# Mutating a nanobody against a ribosomal protein acetyltransferase

The target was the [ribosomal protein bS18]-alanine N-acetyltransferase from Actinomycetes, an enzyme that acetylates the N-terminus of a small-subunit ribosomal protein.

Target sequence: MNIRDAEPADLDAIWEIERAVFGAEAWSREMMREELHADHRRYVVLVDEADEVRGYAGLLVIGDESDIQTIAVDPGTRGGGCGRALMNTLLDTAAERGATQTFLEVRADKPVPRALYASLGFAEIGIRPRYYQPDDVDAIVMRLDMKERR

Starting nanobody: QVQLVESGGGSVQAGGSLRLSCAASGRTISQLSVAWFRQAPGKERENVAVIREDGSSTYYAESVKGRFTISRDNAKNTVYLQMNSLKPEDTAVYYCAAYWRFRRGPPSDDSSLYWGQGTQVTVSS

Predicted complex (target, then binder):
């Protein structure tokens, strides 16, 4: 497994993982396409030895703040460290581009991702009530002060 | 959808002032962060200022800090960039951009960031 920049040809593979992981919450194919081409982003893919896409993540940096736009690993590729490796790649980019804080949101009912983010130094700073539909699940807003990154 | 229209550009002499406006339609800007970018000939578009959706947090690039002030008027659905003590190196096309901070969930839009068409600012010696 290694991580490389996402390319336009990766769009369908990325979007299949997006649909599988996020279901009704998945971005449209067109929104995903726009993100892959847009300024001030960095999208990366996790690939196996055959260059098959097994995960992806995307970052937005404007000013001194960054946002983790999306992150997903193919359910069939689960193994320790893939999510952390994707997160660390994005956080390295955020630091290189001068971000002092990084933000994300995560479903309240996802303890494994929340624990990963906490282990990287993210703290919960707020809640968006009933943000995820139709499941009616809160989004937890988390913030990393880049100086406290672990 | 969000549509953004910049205005207030023009020509001034060094040391002068201009106020740019970014008028939004299609959606209220009270939910959006707004950034000003500029692009000088032959250079990449660079961020010069940001005002967050709550209006209490701002960012300025070092090259404009102390000279430029970003502000918002949600009642007029407009963001402003007050540019004072202008220098020839401030010559550029200025663009406003609007975006959401937290976009995970079912988005209704095809873009995470919307651009205006730009307004020219020219500062002569």
């Amino acid at each position: 497994m290694n991580i490389r920049d996402a390319e336009p040809a990766d769009l369908d593979a990325i979007w299949e993982i997006e649909r599988a992981v996020f279901g009704a919450e998945a971005w449209s194919r067109e929104m995903m396409r726009e993100e892959l081409h847009a300024d001030h982003r960095r999208y990366v893919v996790l690939v196996d030895e055959a260059d098959e896409v097994r995960g992806y993540a995307g970052l937005l940096v404007i000013g001194d703040e960054s946002d983790i736009q999306t992150i997903a690993v193919d359910p069939g590729t689960r193994g320790g460290g893939c999510g952390r490796a994707l997160m660390n790649t994005l956080l390295d980019t955020a630091a290189e581009r001068g971000a002092t804080q990084t933000f994300l949101e995560v479903r309240a009912d996802k303890p494994v991702p929340r624990a990963l983010y906490a282990s990287l130094g993210f703290a919960e700073i707020g809640i968006r009530p009933r943000y995820y539909q139709p499941d009616d699940v809160d989004a937890i807003v988390m913030r990393l002060d880049m100086k406290e990154r672990r | 959808q969000v549509q953004l229209v910049e205005s207030g550009g023009g020509s001034v002499q060094a040391g002068g002032s201009l106020r740019l406006s970014c008028a939004a339609s299609g959606r209220t800007i009270s939910q959006l962060s707004v950034a000003w970018f500029r692009q000088a000939p032959g250079k990449e578009r660079e961020n010069v200022a940001v005002i967050r959706e709550d209006g209490s947090s701002t960012y300025y690039a070092e090259s404009v800090k102390g000279r430029f002030t970003i502000s918002r008027d949600n009642a007029k659905n407009t963001v402003y960039l007050q540019m004072n003590s202008l220098k020839p190196e401030d010559t550029a096309v200025y663009y406003c951009a609007a975006y959401w901070r937290f976009r995970r969930g079912p988005p209704s839009d095809d873009s995470s960031l919307y651009w205006g068409q730009g307004t020219q600012v020219t500062v002569s010696s």

The target's site combined acidic residues (Glu18, Glu35, Glu65, Asp67), hydrophobic strand residues (Leu60, Ile62, Phe103) and aromatic loop residues (Trp27, Tyr131). Numbering runs sequentially along each chain, without an antibody scheme.

All structures here, and all verdicts on binding, were computed rather than measured. Each round mutated the incumbent, the best nanobody so far, and was compared with it.

Round 1. F102M replaced a CDR3 ring that rested on the target's Phe103, Arg128 and Val141. Predicted binding was essentially unchanged, and the starting design stayed. Methionine kept the target's Phe103 and Val141, reached Leu104 and Glu105, and hydrogen-bonded through its backbone to Asp67 and Gln69. This patch apparently accepted a flexible hydrophobe as well as a ring.

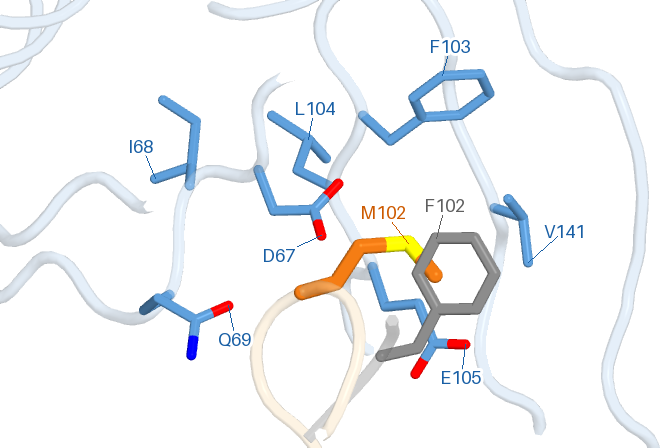
F102M, with the old side chain gray, the new one orange and target residues, including Asp67, Phe103 and Val141, blue. Throughout, dashed lines are the polar contacts of just the one model drawn; the text follows the consensus of the predictions, so the two can differ.

Round 2. R103L and D110E changed two CDR3 residues: Arg103 grazed the target's Trp27 and nearby side chains, and Asp110 brushed its Met31. The predicted effect was neutral, so neither was kept. Leucine settled against the target's Trp27, while glutamate remained at the fringe of Met31. Neither original side chain seemed essential.

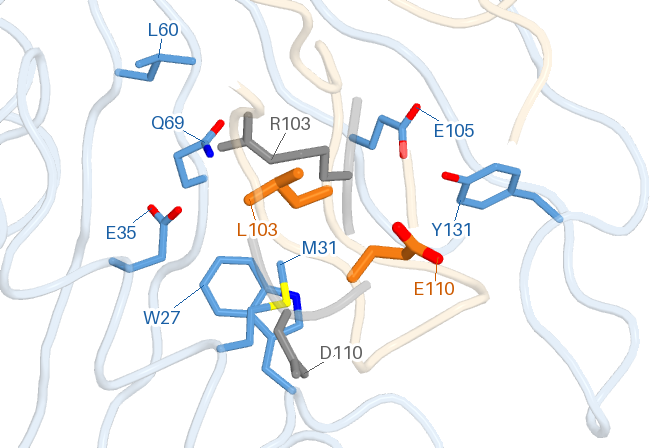
R103L and D110E near the target's Trp27, Met31 and Tyr131.

Round 3. Y59L altered a CDR2 tyrosine lying against the target's Gly63 and Asp64. Predicted binding was sharply reduced, and the mutation was dropped. Leucine touched only Asp64, and the nanobody's framework Asn47 lost its hydrogen bond to the target's Gly63 backbone. A broad, flat ring probably covered this turn better than a branched chain.

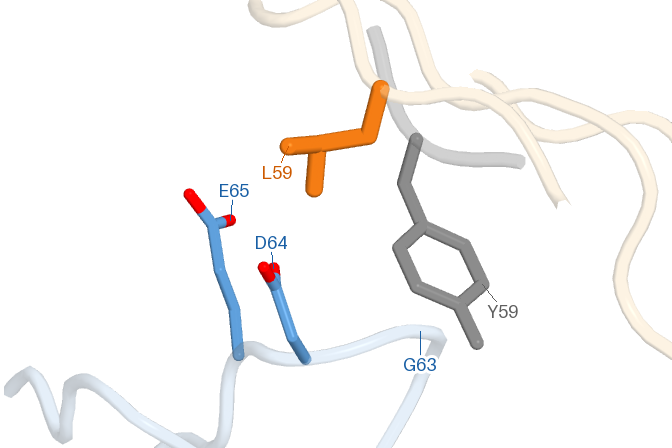
Y59L beside the target's Gly63, Asp64 and Glu65.

Round 4. P107N replaced a CDR3 proline that had no stable contact with the target. Predicted binding stayed about level, leaving the incumbent in place. Asparagine found no partner either. The nanobody's Arg103 gained a salt bridge to the target's Glu35, while its Ser112 lost hydrogen bonds to Glu35 and Arg41, changes that may have offset each other.

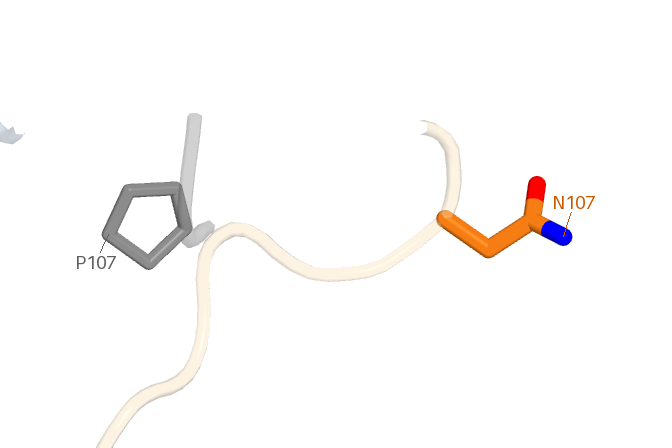
P107N, with the old binder laid onto the new pose and no target residue close enough to draw.

Round 5. Y99H changed the CDR3 tyrosine seated on the target's Leu60 and Ile62. The predicted effect was strongly negative, and tyrosine stayed. Histidine touched the target's Leu60 and Asp67 but left Ile62, and the nanobody's Phe102 came off the target's Phe103. The interface seemed sensitive to the exact side chain in this hydrophobic spot.

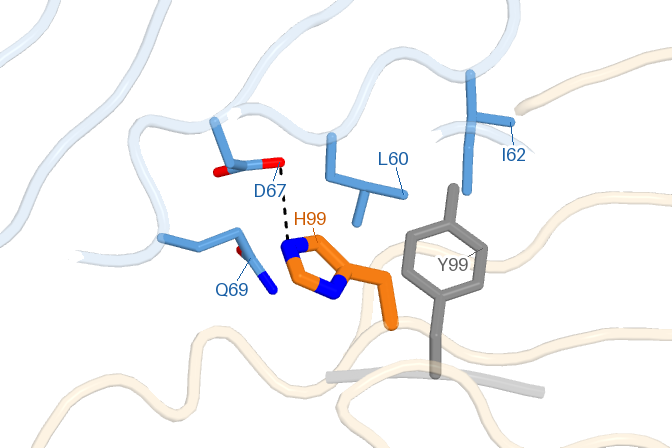
Y99H with the target's Leu60, Ile62 and Asp67.

Round 6. Y99D put an acid in place of the same ring on the target's Leu60 and Ile62. It was predicted to weaken binding severely and was discarded. The complex could not be modelled reliably, so there were no contacts to read. A short, charged side chain was presumably a poor match for two aliphatic residues.

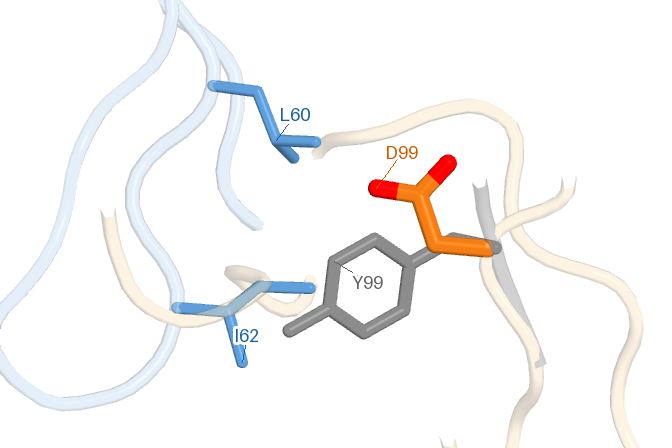
Y99D laid onto the earlier design's pose, beside the target's Leu60 and Ile62.

Round 7. R52E reversed the charge of a CDR2 arginine that formed a salt bridge with the target's Glu65. Predicted binding was greatly reduced, and the incumbent held. The new glutamate sat close to that same target acid, making repulsion a likely cause.

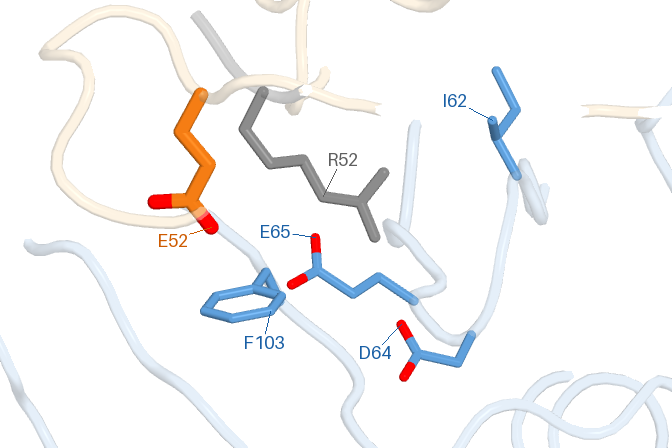
R52E near the target's Asp64 and Glu65.

Round 8. D110N removed the charge from the CDR3 aspartate that brushed the target's Met31. With predicted binding about the same, it was not adopted. Asparagine only skimmed the target's Ser28, Met31 and Glu34, suggesting that this charge mattered little.

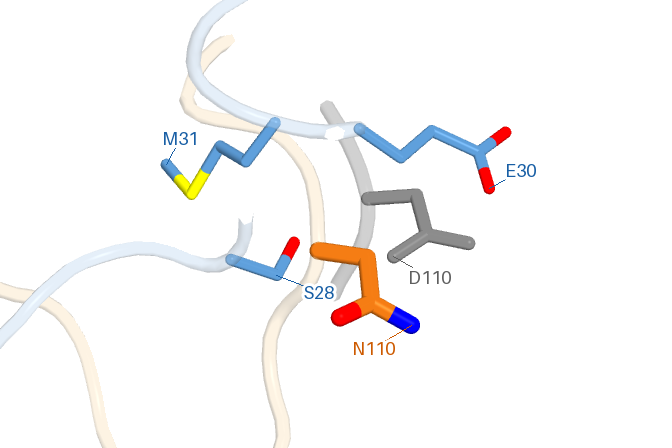
D110N near the target's Ser28, Glu30 and Met31.

Round 9. R52Y exchanged the CDR2 arginine paired with the target's Glu65 for an aromatic residue. Predicted binding was improved, and this became the incumbent. Tyrosine lay against the target's Glu65 and hydrogen-bonded to the backbone of Ile62, Asp64 and Glu65, as well as to the Asp64 side chain. The nanobody's Leu113 also gained contact with the target's Arg41 and Ile62. A close polar fit to the turn apparently outweighed the lost salt bridge.

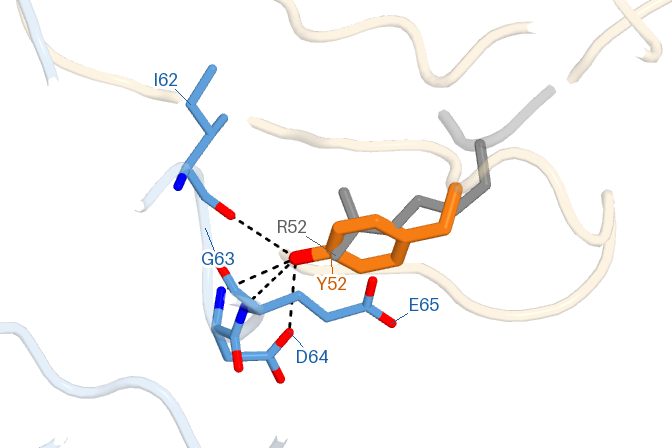
R52Y at the target's Ile62, Gly63, Asp64 and Glu65.

Round 10. Y59H and L113W changed the CDR2 ring on the target's Gly63 and Asp64 and the CDR3 leucine on its Arg41 and Ile62. The predicted effect was negative, so both were dropped. Histidine kept the old contacts, and tryptophan added the target's Leu60. However, the nanobody's Asn47 again lost its bond to Gly63, and its Ser112 lost one to Gln69. The echo of round 3 pointed toward position 59, though neither mutation was tested alone.

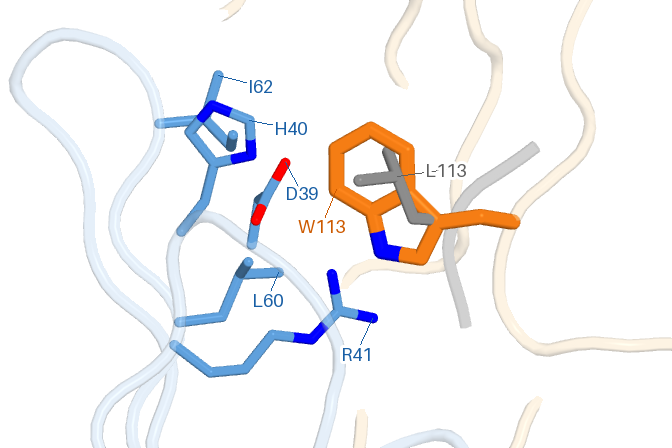
L113W among the target's His40, Arg41, Leu60 and Ile62.

Round 11. P106E replaced a CDR3 proline with no lasting target contact. It was predicted to strengthen binding and was carried forward with R52Y. Glutamate only grazed the target's Tyr131, which the nanobody's Phe102 now also touched. These contacts hardly explained the gain, although removing proline may have let the loop settle differently.

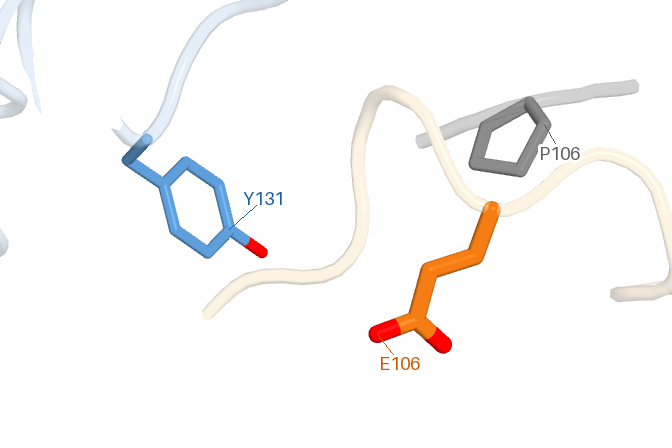
P106E beside the target's Tyr131.

Round 12. Y99G removed the CDR3 side chain covering the target's Leu60 and Ile62. The predicted effect was heavily negative, and the mutation was rejected. No trustworthy pose emerged. Glycine probably left the patch uncovered and may also have loosened the base of the loop.

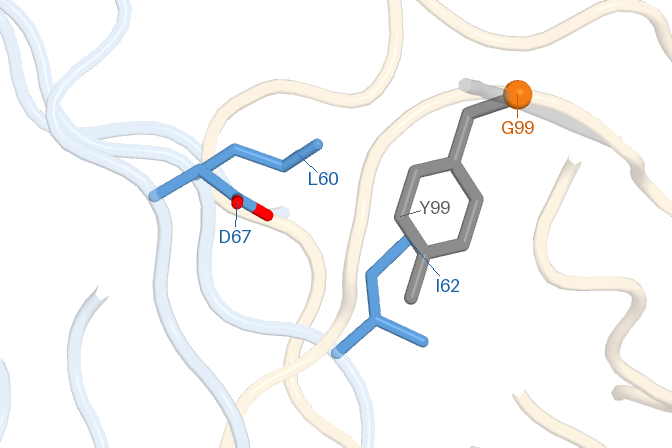
Y99G laid onto the earlier design's pose, near the target's Leu60, Ile62 and Asp67.

Round 13. S33I changed a CDR1 serine without a persistent target contact, and R103L changed the CDR3 arginine now grazing the target's Tyr131. Together they improved predicted binding, and both joined the incumbent. Ile33 stayed off the target, while Leu103 packed against its Trp27. The nanobody's Phe102 moved from the target's Tyr131 to Phe103 and Leu104, and its Glu53 lost a salt bridge to Arg128. Better hydrophobic packing may have helped, but neither mutation was isolated, and R103L had brought no gain alongside D110E in round 2.

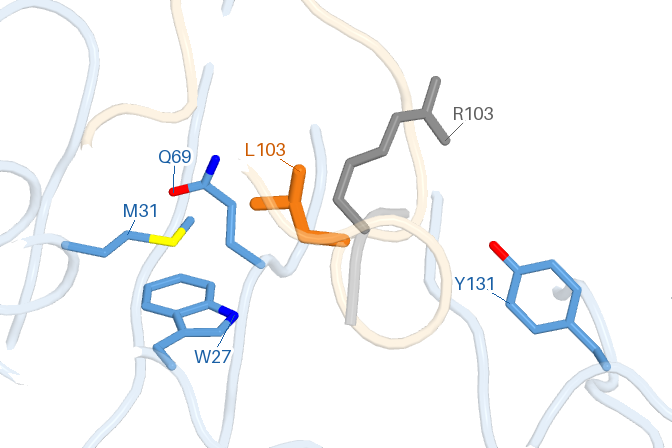
R103L with the target's Trp27, Met31 and Tyr131.

Round 14. Y99F took just the hydroxyl off the CDR3 ring on the target's Leu60 and Ile62. Predicted binding was reduced by a wide margin, so tyrosine remained. Phenylalanine kept both contacts and added the target's His40, but the nanobody's Ser112 lost bonds to the Glu35 backbone and Gln69, and its Leu113 left Arg41. The hydroxyl may have helped position the loop, although it had no evident hydrogen bond to the target.

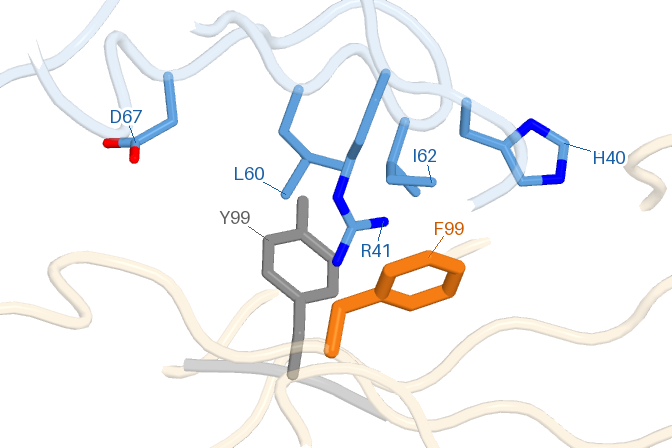
Y99F with the target's His40, Leu60 and Ile62.

Round 15. L103Y and S112A changed the CDR3 leucine on the target's Trp27 and the serine hydrogen-bonded to its Glu35, Arg41 and Gln69. The pair was predicted to weaken binding greatly and was set aside. The model gave no dependable pose. Crowding by tyrosine, loss of the serine hydroxyl, or both could have been responsible.

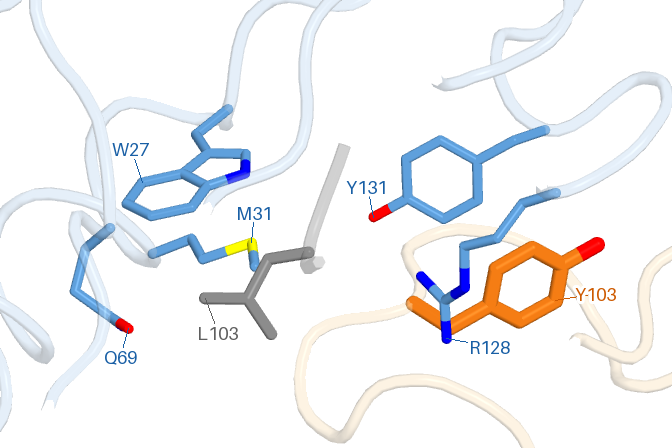
L103Y near the target's Trp27, Met31 and Gln69.

Round 16. R104S and D110W both altered CDR3. Arg104 formed a salt bridge with the target's Glu18, lay against Phe22, Trp27 and Tyr132, and hydrogen-bonded to Thr70 and the Glu25 backbone; Asp110 skimmed its Glu30, Met31 and Glu34. The predicted effect was strongly negative, and neither was kept. Serine made no steady contact, tryptophan landed on the target's Glu105, and the nanobody's Leu103 left Trp27. Losing the arginine was the likelier cause, but a bulky residue at 110 could also have displaced the loop.

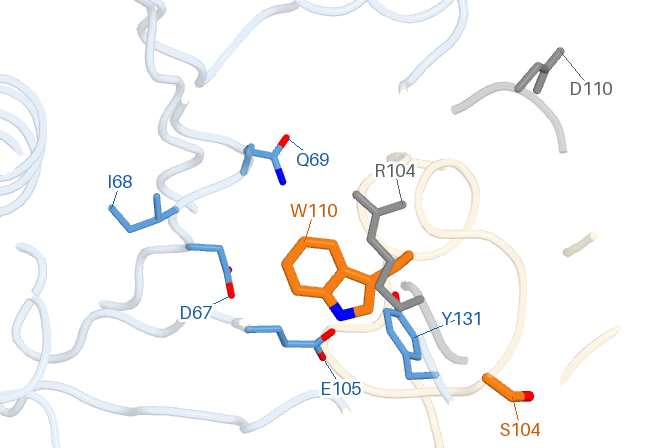
R104S and D110W, with the old binder laid onto the new pose, near the target's Asp67, Glu105 and Tyr131.

The best design was the round 13 nanobody, carrying S33I, R52Y, R103L and P106E. Its predicted binding was much improved over the start, and its interface was modelled with confidence.

Final nanobody: QVQLVESGGGSVQAGGSLRLSCAASGRTISQLIVAWFRQAPGKERENVAVIYEDGSSTYYAESVKGRFTISRDNAKNTVYLQMNSLKPEDTAVYYCAAYWRFLRGEPSDDSSLYWGQGTQVTVSS

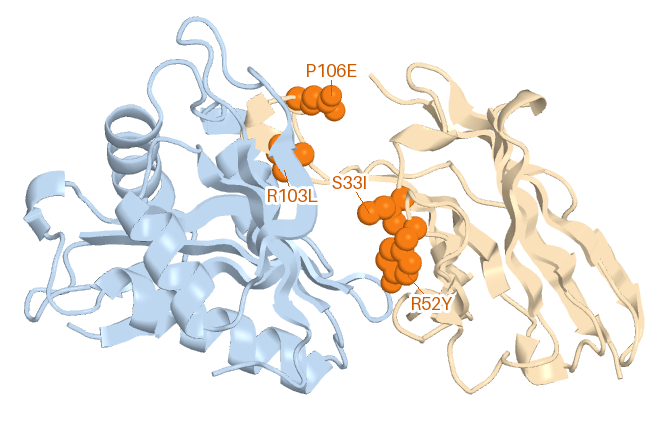
The final complex, with the target pale blue, the nanobody pale orange and the side chains that differ from the start as orange spheres.

For this target, the predictions favored three nanobody tyrosines: Tyr52 hydrogen-bonding along the target's Ile62 to Glu65 turn, Tyr59 covering its Gly63 and Asp64, and Tyr99 on its Leu60 and Ile62. At 99, even phenylalanine was no substitute.

Elsewhere in CDR3, they favored a hydrophobe at 102, leucine at 103 in combination with Ile33, and glutamate over proline at 106. The nanobody's Arg104, reaching the target's Glu18 past aromatic residues, and its hydrogen-bonding Ser112 looked worth keeping, though each was mutated only in a pair. The untested Arg101 supplied salt bridges to the target's Glu65 and Asp67. Positions 107 and 110 tolerated modest polar changes.

The predictions argued against an acid at 52, smaller side chains at 59, replacing Tyr99, and stripping the polar groups from 104 or 112.